# An antibody at the glutamate-bearing strand of SutR

A glutamate stood out at this site, projecting from a short strand just after a pair of leucines and meeting a positive charge from each antibody chain. It belonged to the target, the HTH-type transcriptional regulator SutR of Hominicoprocola fusiformis, whose sequence here may represent a single domain. All structures and binding effects below were computed, not measured in a laboratory.

Target: MKTAEIQPLLEDGGKVRNYSLFPDNENRRFAVYYLELEEGSYWESEPHLRGTTEFITIFTGKIEILADGQSFIVEKGESIRFRADTIHSYKNIGNETAILHMILFNP

Starting antibody Fv: VH: EVQLVESGGGLVQPGGSLRLSCATSGYISSYSPMHWMRQAPGKGLEWVAGIIIGGGSTSYADSVKGRFTISVDKSKNTLYLQMNSLRAEDTAVYYCARKMRIPGGPGGAPFDVWGQGTLVTVSS VL: DIQMTQSPSSLSASVGDRVTITCRASQDIYKYLNWYQQKPGKAPKLLIYYADNLQSGVPSRFSGSGSGTDYTLTISSLQPEDFATYYCQQSFTYPRTFGAGTKVEIK

Antibody residues carry H: for heavy or L: for light and are numbered sequentially along each chain; target residues have no prefix. Each mutant was built on the incumbent, the best design up to that point.

In the starting model, that glutamate, Glu11, formed salt bridges with H:Lys99 and L:Arg96. The light chain covered Gln7 through Gly14, CDR-H2 reached Asp12, Lys15 and Tyr42, and CDR-H3 extended to Glu46 and Pro47.

## CDR-L3 along the Glu11 strand

The L:Tyr94Leu + L:Arg96Lys mutant was expected to bind far more weakly than the incumbent, still the starting design. In CDR-L3, the tyrosine had lain across Leu10, Glu11, Gly13 and Gly14, while the arginine paired with Glu11 and hydrogen-bonded to the Leu10 backbone. The mutant docked differently, with its leucine against Pro47 and His48 and its lysine grazing Glu46 and Pro47. Lysine keeps the charge but lacks arginine's broad hydrogen-bonding group, and leucine lacks a flat ring, so either change could have been responsible.

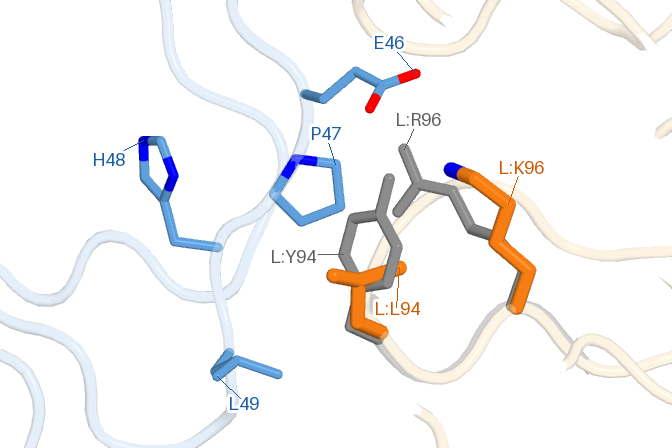
L:Tyr94Leu + L:Arg96Lys near Glu46, Pro47 and His48, with the old binder laid onto the new pose; old side chains are gray, new ones orange and target residues blue. Dashes in these pictures mark polar contacts in a single prediction; the text goes by what most predictions agree on, which may be fewer bonds.

## The heavy-chain loops from Tyr42 to His48

Judged against the incumbent, H:Gly105Ser conferred improved predicted binding. This CDR-H3 glycine had only brushed His48, and the serine added just a light touch on Glu46. The clearer gains lay elsewhere: H:Ser32 hydrogen-bonded to Glu44, and H:Pro106 settled against Leu9. Serine allows fewer backbone conformations than glycine, so it may have steadied the loop. This mutant became the incumbent.

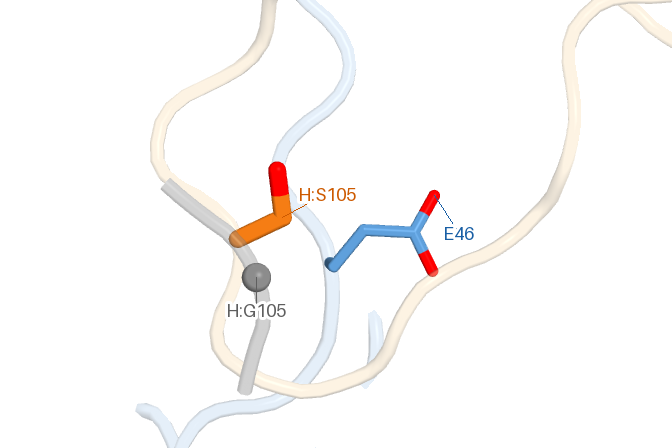
H:Gly105Ser beside Glu46.

The H:Ile52Tyr + H:Gly54Leu mutant looked, in the predictions, like a better binder than the incumbent. In CDR-H2, the isoleucine had rested on Asp12, Tyr42 and Glu44; tyrosine kept those neighbors and also reached Trp43. The leucine, like the glycine before it, only skimmed Tyr42 and Glu44, and the H:Ser32 hydrogen bond disappeared. A broad ring plausibly suited this partly aromatic, partly polar patch, although neither mutation was tested alone. Both were carried forward with H:Gly105Ser in the new incumbent.

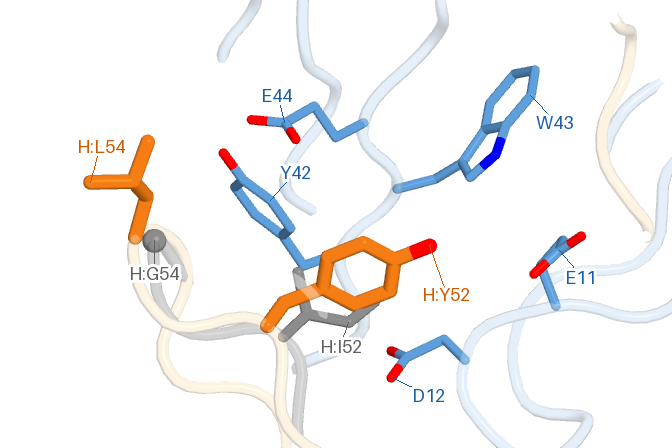
H:Ile52Tyr + H:Gly54Leu near Asp12, Tyr42, Trp43 and Glu44.

## CDR-H3 around Glu11

Where H:Lys99Asn + H:Gly107Ile was made, predicted affinity fell steeply below the incumbent's. The lysine had supplied a salt bridge to Glu11, and the glycine had lightly touched Leu9 and Glu11. No reliable docking emerged for the mutant. Short, neutral asparagine cannot replace the charge, and isoleucine may have crowded the strand, but the pair did not separate these effects.

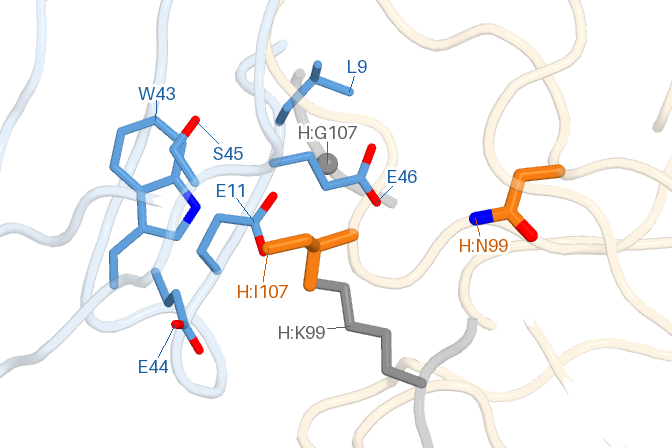
H:Lys99Asn + H:Gly107Ile with Leu9, Glu11 and Trp43 through Glu46.

Carrying H:Gly108Tyr, the antibody was predicted to be a much weaker binder than the incumbent. The glycine had hydrogen-bonded to Glu11 through its backbone, and with tyrosine the complex could not be placed with confidence. Backbone contacts can demand a close approach or an unusual bend, and a large ring may have prevented either.

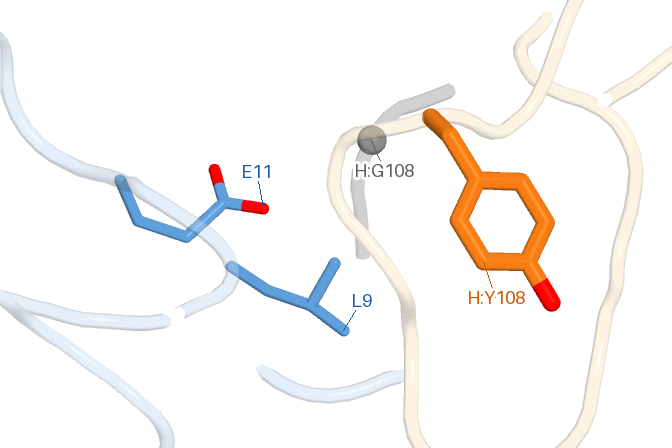
H:Gly108Tyr near Leu9 and Glu11.

## CDR-L1 over Leu9 and Gln7

The L:Tyr32Asn mutant was expected to bind much more weakly than the incumbent. The tyrosine had pressed against Leu9, which asparagine scarcely reached. An aromatic face can shield a leucine from water, and a small polar amide was presumably a poor substitute.

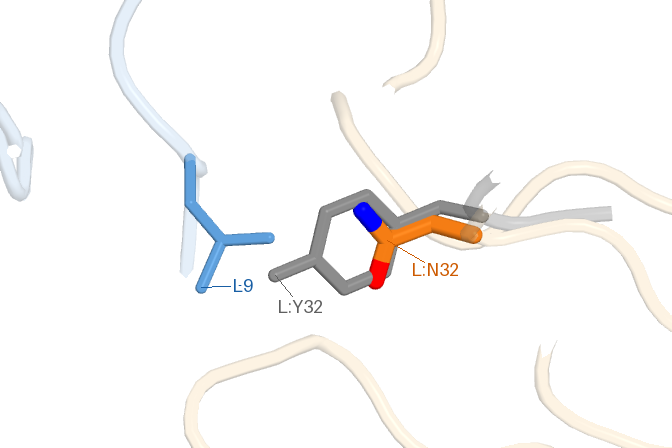
L:Tyr32Asn beside Leu9.

Judged against the incumbent, L:Tyr30Ser conferred essentially no change in predicted binding. The tyrosine had leaned on Gln7, whereas serine made no lasting contact with the target. Covering this polar loop residue apparently contributed little, unlike covering Leu9. The incumbent kept its tyrosine.

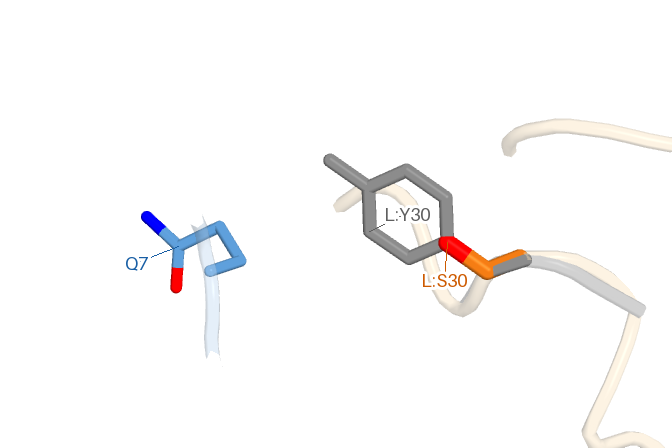
L:Tyr30Ser beside Gln7.

## CDR-H3 at Glu44 and Glu46

The H:Arg101Ile mutant looked like a worse binder than the incumbent in the modelling. Arginine had formed salt bridges with Glu44 and Glu46 and lain along the latter. Isoleucine instead sat against Pro47, while H:Pro106 gained contact with the target's Tyr33. The new nonpolar contacts seemingly did not repay the loss of a positive charge at this acidic patch.

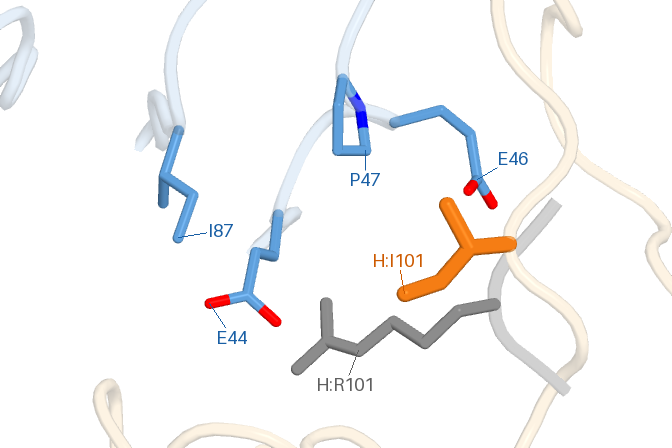
H:Arg101Ile with Glu44, Glu46, Pro47 and Ile87.

## Both chains along Leu9 to Gly14

Where L:Tyr94Gln was made, computed affinity dropped sharply relative to the incumbent. The ring had spanned Leu10, Glu11, Gly13 and Gly14, and glutamine yielded no trustworthy docking. Glycines leave the target's backbone exposed for a flat ring to lie on. That would fit both this result and the earlier leucine mutant, though only here was the position changed alone.

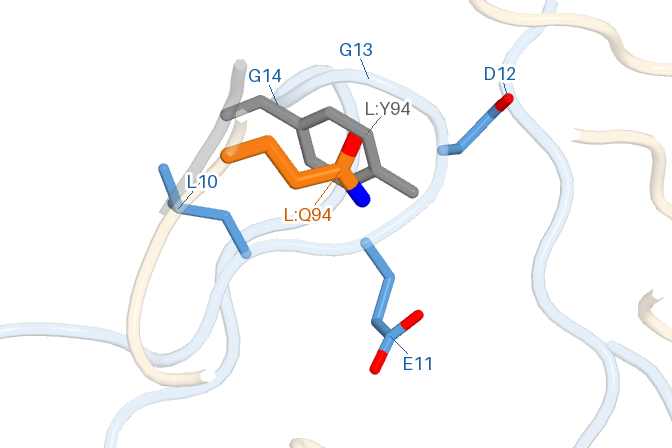
L:Tyr94Gln beside the stretch from Leu10 to Gly14.

Carrying H:Gly107Val, the antibody was predicted to be a far weaker binder than the incumbent. Glycine had made only glancing contact with Leu9 and Glu11, yet valine left the binding mode unresolved. The position probably needed glycine's small size or backbone freedom. The earlier isoleucine mutant might therefore have suffered even with H:Lys99 intact.

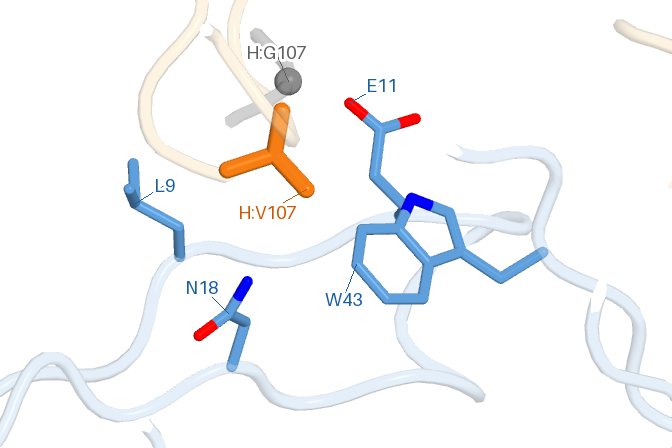
H:Gly107Val near Leu9, Glu11, Asn18 and Trp43.

## The edges of CDR-H3 and CDR-L1

The H:Pro103Asp + L:Asp28Thr mutant was expected to bind far less tightly than the incumbent. The proline had grazed Glu46 and Pro47, the light-chain aspartate had no consistent target contact, and the mutant had no dependable docking. Losing proline's rigidity or putting an acid near Glu46 could have hurt, but the light-chain mutation could not be excluded.

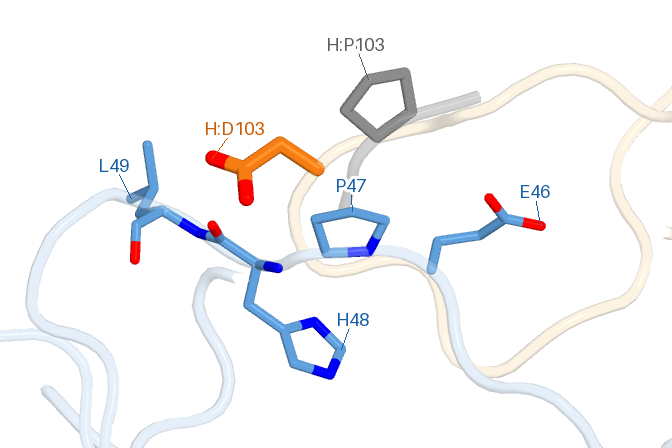
H:Pro103Asp near Glu46, Pro47, His48 and Leu49.

## CDR-H2 among Asp12, Lys15 and Tyr42

Judged against the incumbent, H:Ser57Thr conferred greatly diminished predicted binding. The serine had hydrogen-bonded to Asp12, Lys15 and the Gly40 backbone while nestling against Ser41. Threonine kept the Asp12 bond and the Ser41 contact but lost the others. Its extra methyl group probably kept the hydroxyl from sitting where it could reach all those partners.

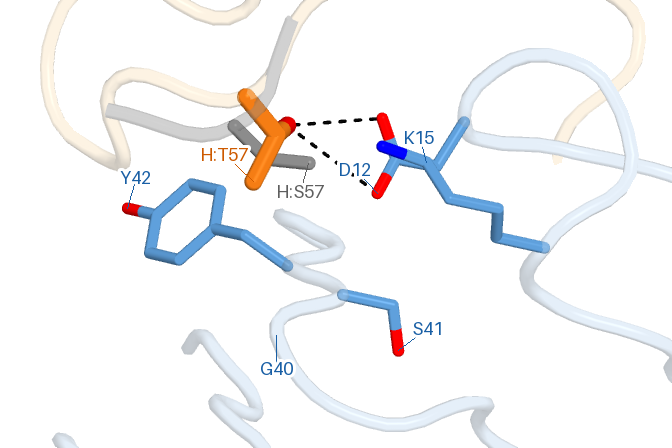
H:Ser57Thr among Asp12, Lys15, Gly40 and Ser41.

The H:Gly55Asp + H:Ser59Thr mutant looked, by prediction, like a much worse binder than the incumbent. The glycine had brushed Tyr42 and Lys91, and the serine Asp12 and Gly13. The mutant could not be docked convincingly. Such light contacts did not explain the loss, and neither mutation could be singled out.

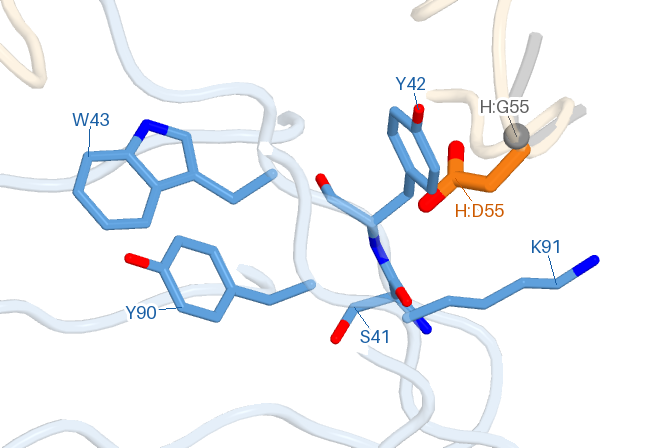
H:Gly55Asp near Tyr42 and Lys91, with the mutant laid onto the earlier design's pose.

Where H:Gly55Ser + H:Gly107Asp was made, predicted affinity sank far below the incumbent's. Both glycines had touched the target only lightly. Now the serine lay against Tyr42 and hydrogen-bonded to it, while the aspartate made a backbone hydrogen bond to Glu11. H:Ser32 regained Glu44 and H:Leu54 met Ile87, but the antibody had shifted: H:Tyr52 left Asp12 and Trp43, and H:Ser57 lost its bond to Asp12. Either new side chain may have forced that move, which apparently cost more than the added contacts returned.

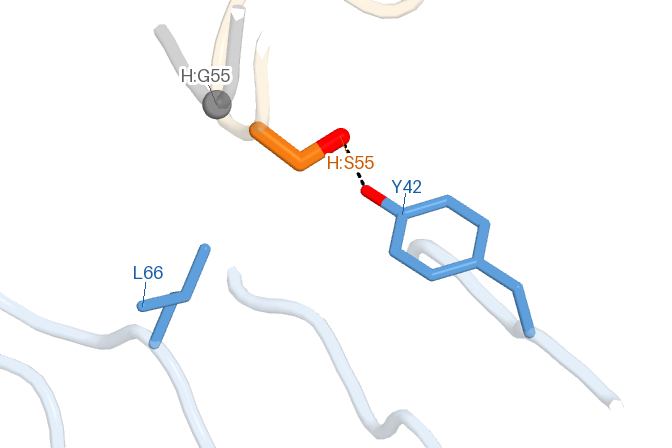
H:Gly55Ser with Tyr42 and Leu66, with the old binder laid onto the new pose.

Carrying H:Ser57Trp, the antibody was modelled as a far weaker binder than the incumbent. The hydroxyl that had linked Asp12, Lys15 and Gly40 was gone, and no credible complex emerged. A niche that seemed tight for threonine was unlikely to admit an indole ring.

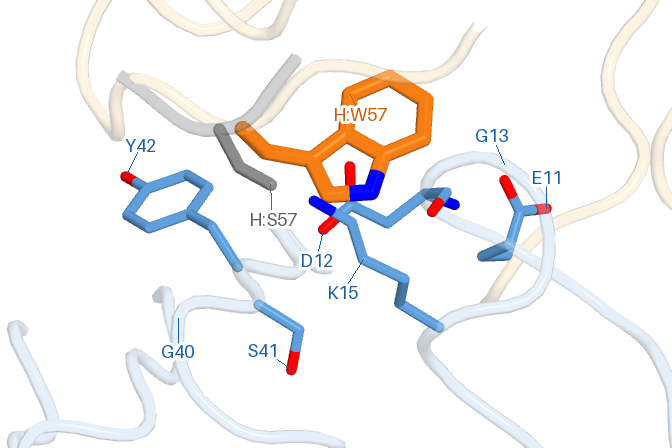
H:Ser57Trp near Asp12, Lys15, Gly40 and Ser41, with the mutant laid onto the earlier design's pose.

## The contacts at Leu9, Pro47 and Asp12

The H:Ile102Val + L:Tyr32Gln mutant was expected to bind much less tightly than the incumbent. The CDR-H3 isoleucine had only skimmed Glu46, whereas the tyrosine had covered Leu9; the mutant's placement was uncertain. Given the asparagine result, trading the ring for another amide was the likelier cause, although the valine was never tested separately.

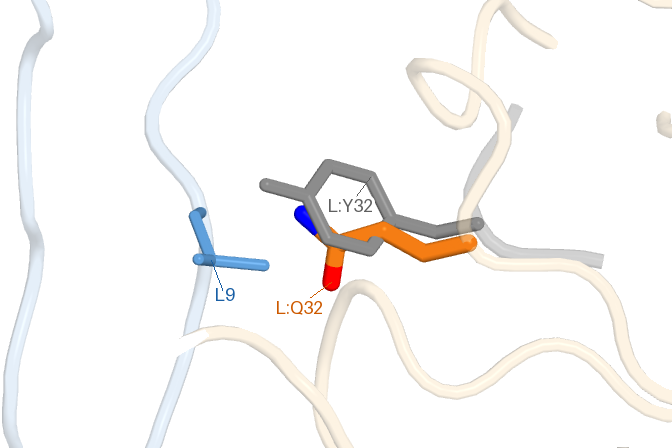
L:Tyr32Gln beside Leu9, with the mutant laid onto the earlier design's pose.

Judged against the incumbent, H:Pro103Tyr conferred sharply diminished computed binding. Where proline had just touched Glu46 and Pro47, the tyrosine's backbone hydrogen-bonded to the Pro47 backbone, and a further backbone hydrogen bond involved His48. These gains did not explain the outcome. Since the aspartate mutant also fared badly, proline may have served mainly to hold the loop's shape.

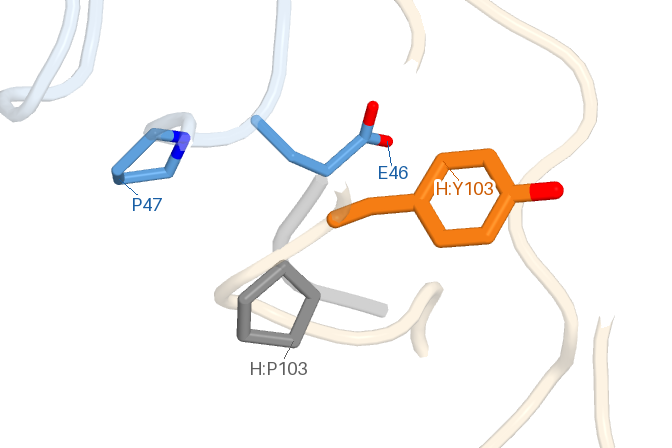
H:Pro103Tyr beside Glu46 and Pro47.

The H:Ser57Lys mutant looked like a far worse binder than the incumbent in the predictions. Serine's hydrogen bonds to Asp12, Lys15 and Gly40 gave way to an unresolved complex. Lysine might in principle pair with Asp12, but it also brings like charge toward Lys15. As with threonine and tryptophan, excess size was the simplest explanation.

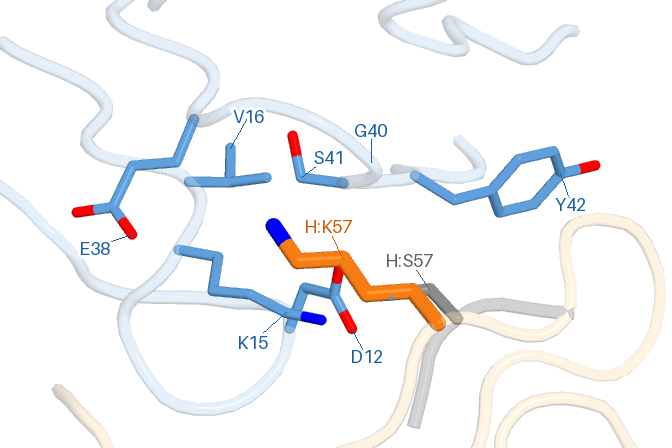
H:Ser57Lys near Asp12, Lys15, Glu38 and Gly40, with the mutant laid onto the earlier design's pose.

## The whole interface

The best design carried H:Ile52Tyr + H:Gly54Leu + H:Gly105Ser. It was predicted to bind far better than the starting antibody, and its interface was modelled with confidence.

Final antibody Fv: VH: EVQLVESGGGLVQPGGSLRLSCATSGYISSYSPMHWMRQAPGKGLEWVAGIYILGGSTSYADSVKGRFTISVDKSKNTLYLQMNSLRAEDTAVYYCARKMRIPGSPGGAPFDVWGQGTLVTVSS VL: DIQMTQSPSSLSASVGDRVTITCRASQDIYKYLNWYQQKPGKAPKLLIYYADNLQSGVPSRFSGSGSGTDYTLTISSLQPEDFATYYCQQSFTYPRTFGAGTKVEIK

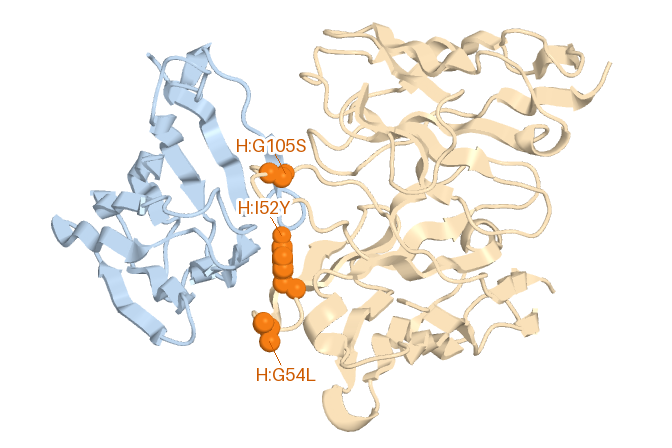
The whole final complex, with the target pale blue, the antibody pale orange and side chains that differ from the start as orange spheres.

For this target, the predictions favor aromatic rings at L:Tyr32 over Leu9 and at L:Tyr94 along Leu10 to Gly14, while the ring at L:Tyr30 appears dispensable. They favor a positive charge at H:Arg101 facing Glu44 and Glu46. H:Lys99 and L:Arg96 look worth keeping around Glu11, though each was changed only alongside another mutation.

In CDR-H2, they favor the small hydroxyl of H:Ser57 among Asp12, Lys15 and Gly40, and the pairing of H:Tyr52 with H:Leu54 near Tyr42. In CDR-H3, they favor H:Pro103 and H:Ser105, with glycine retained at H:Gly107 and H:Gly108.

The predictions argue against enlarging H:Ser57, adding bulk to the glycines beside Glu11 or replacing the rings along the strand with polar amides. More tentatively, they also disfavor a side chain at H:Gly55, and new hydrogen bonds that come at the price of the loop shapes and docking position that support the rest of the interface.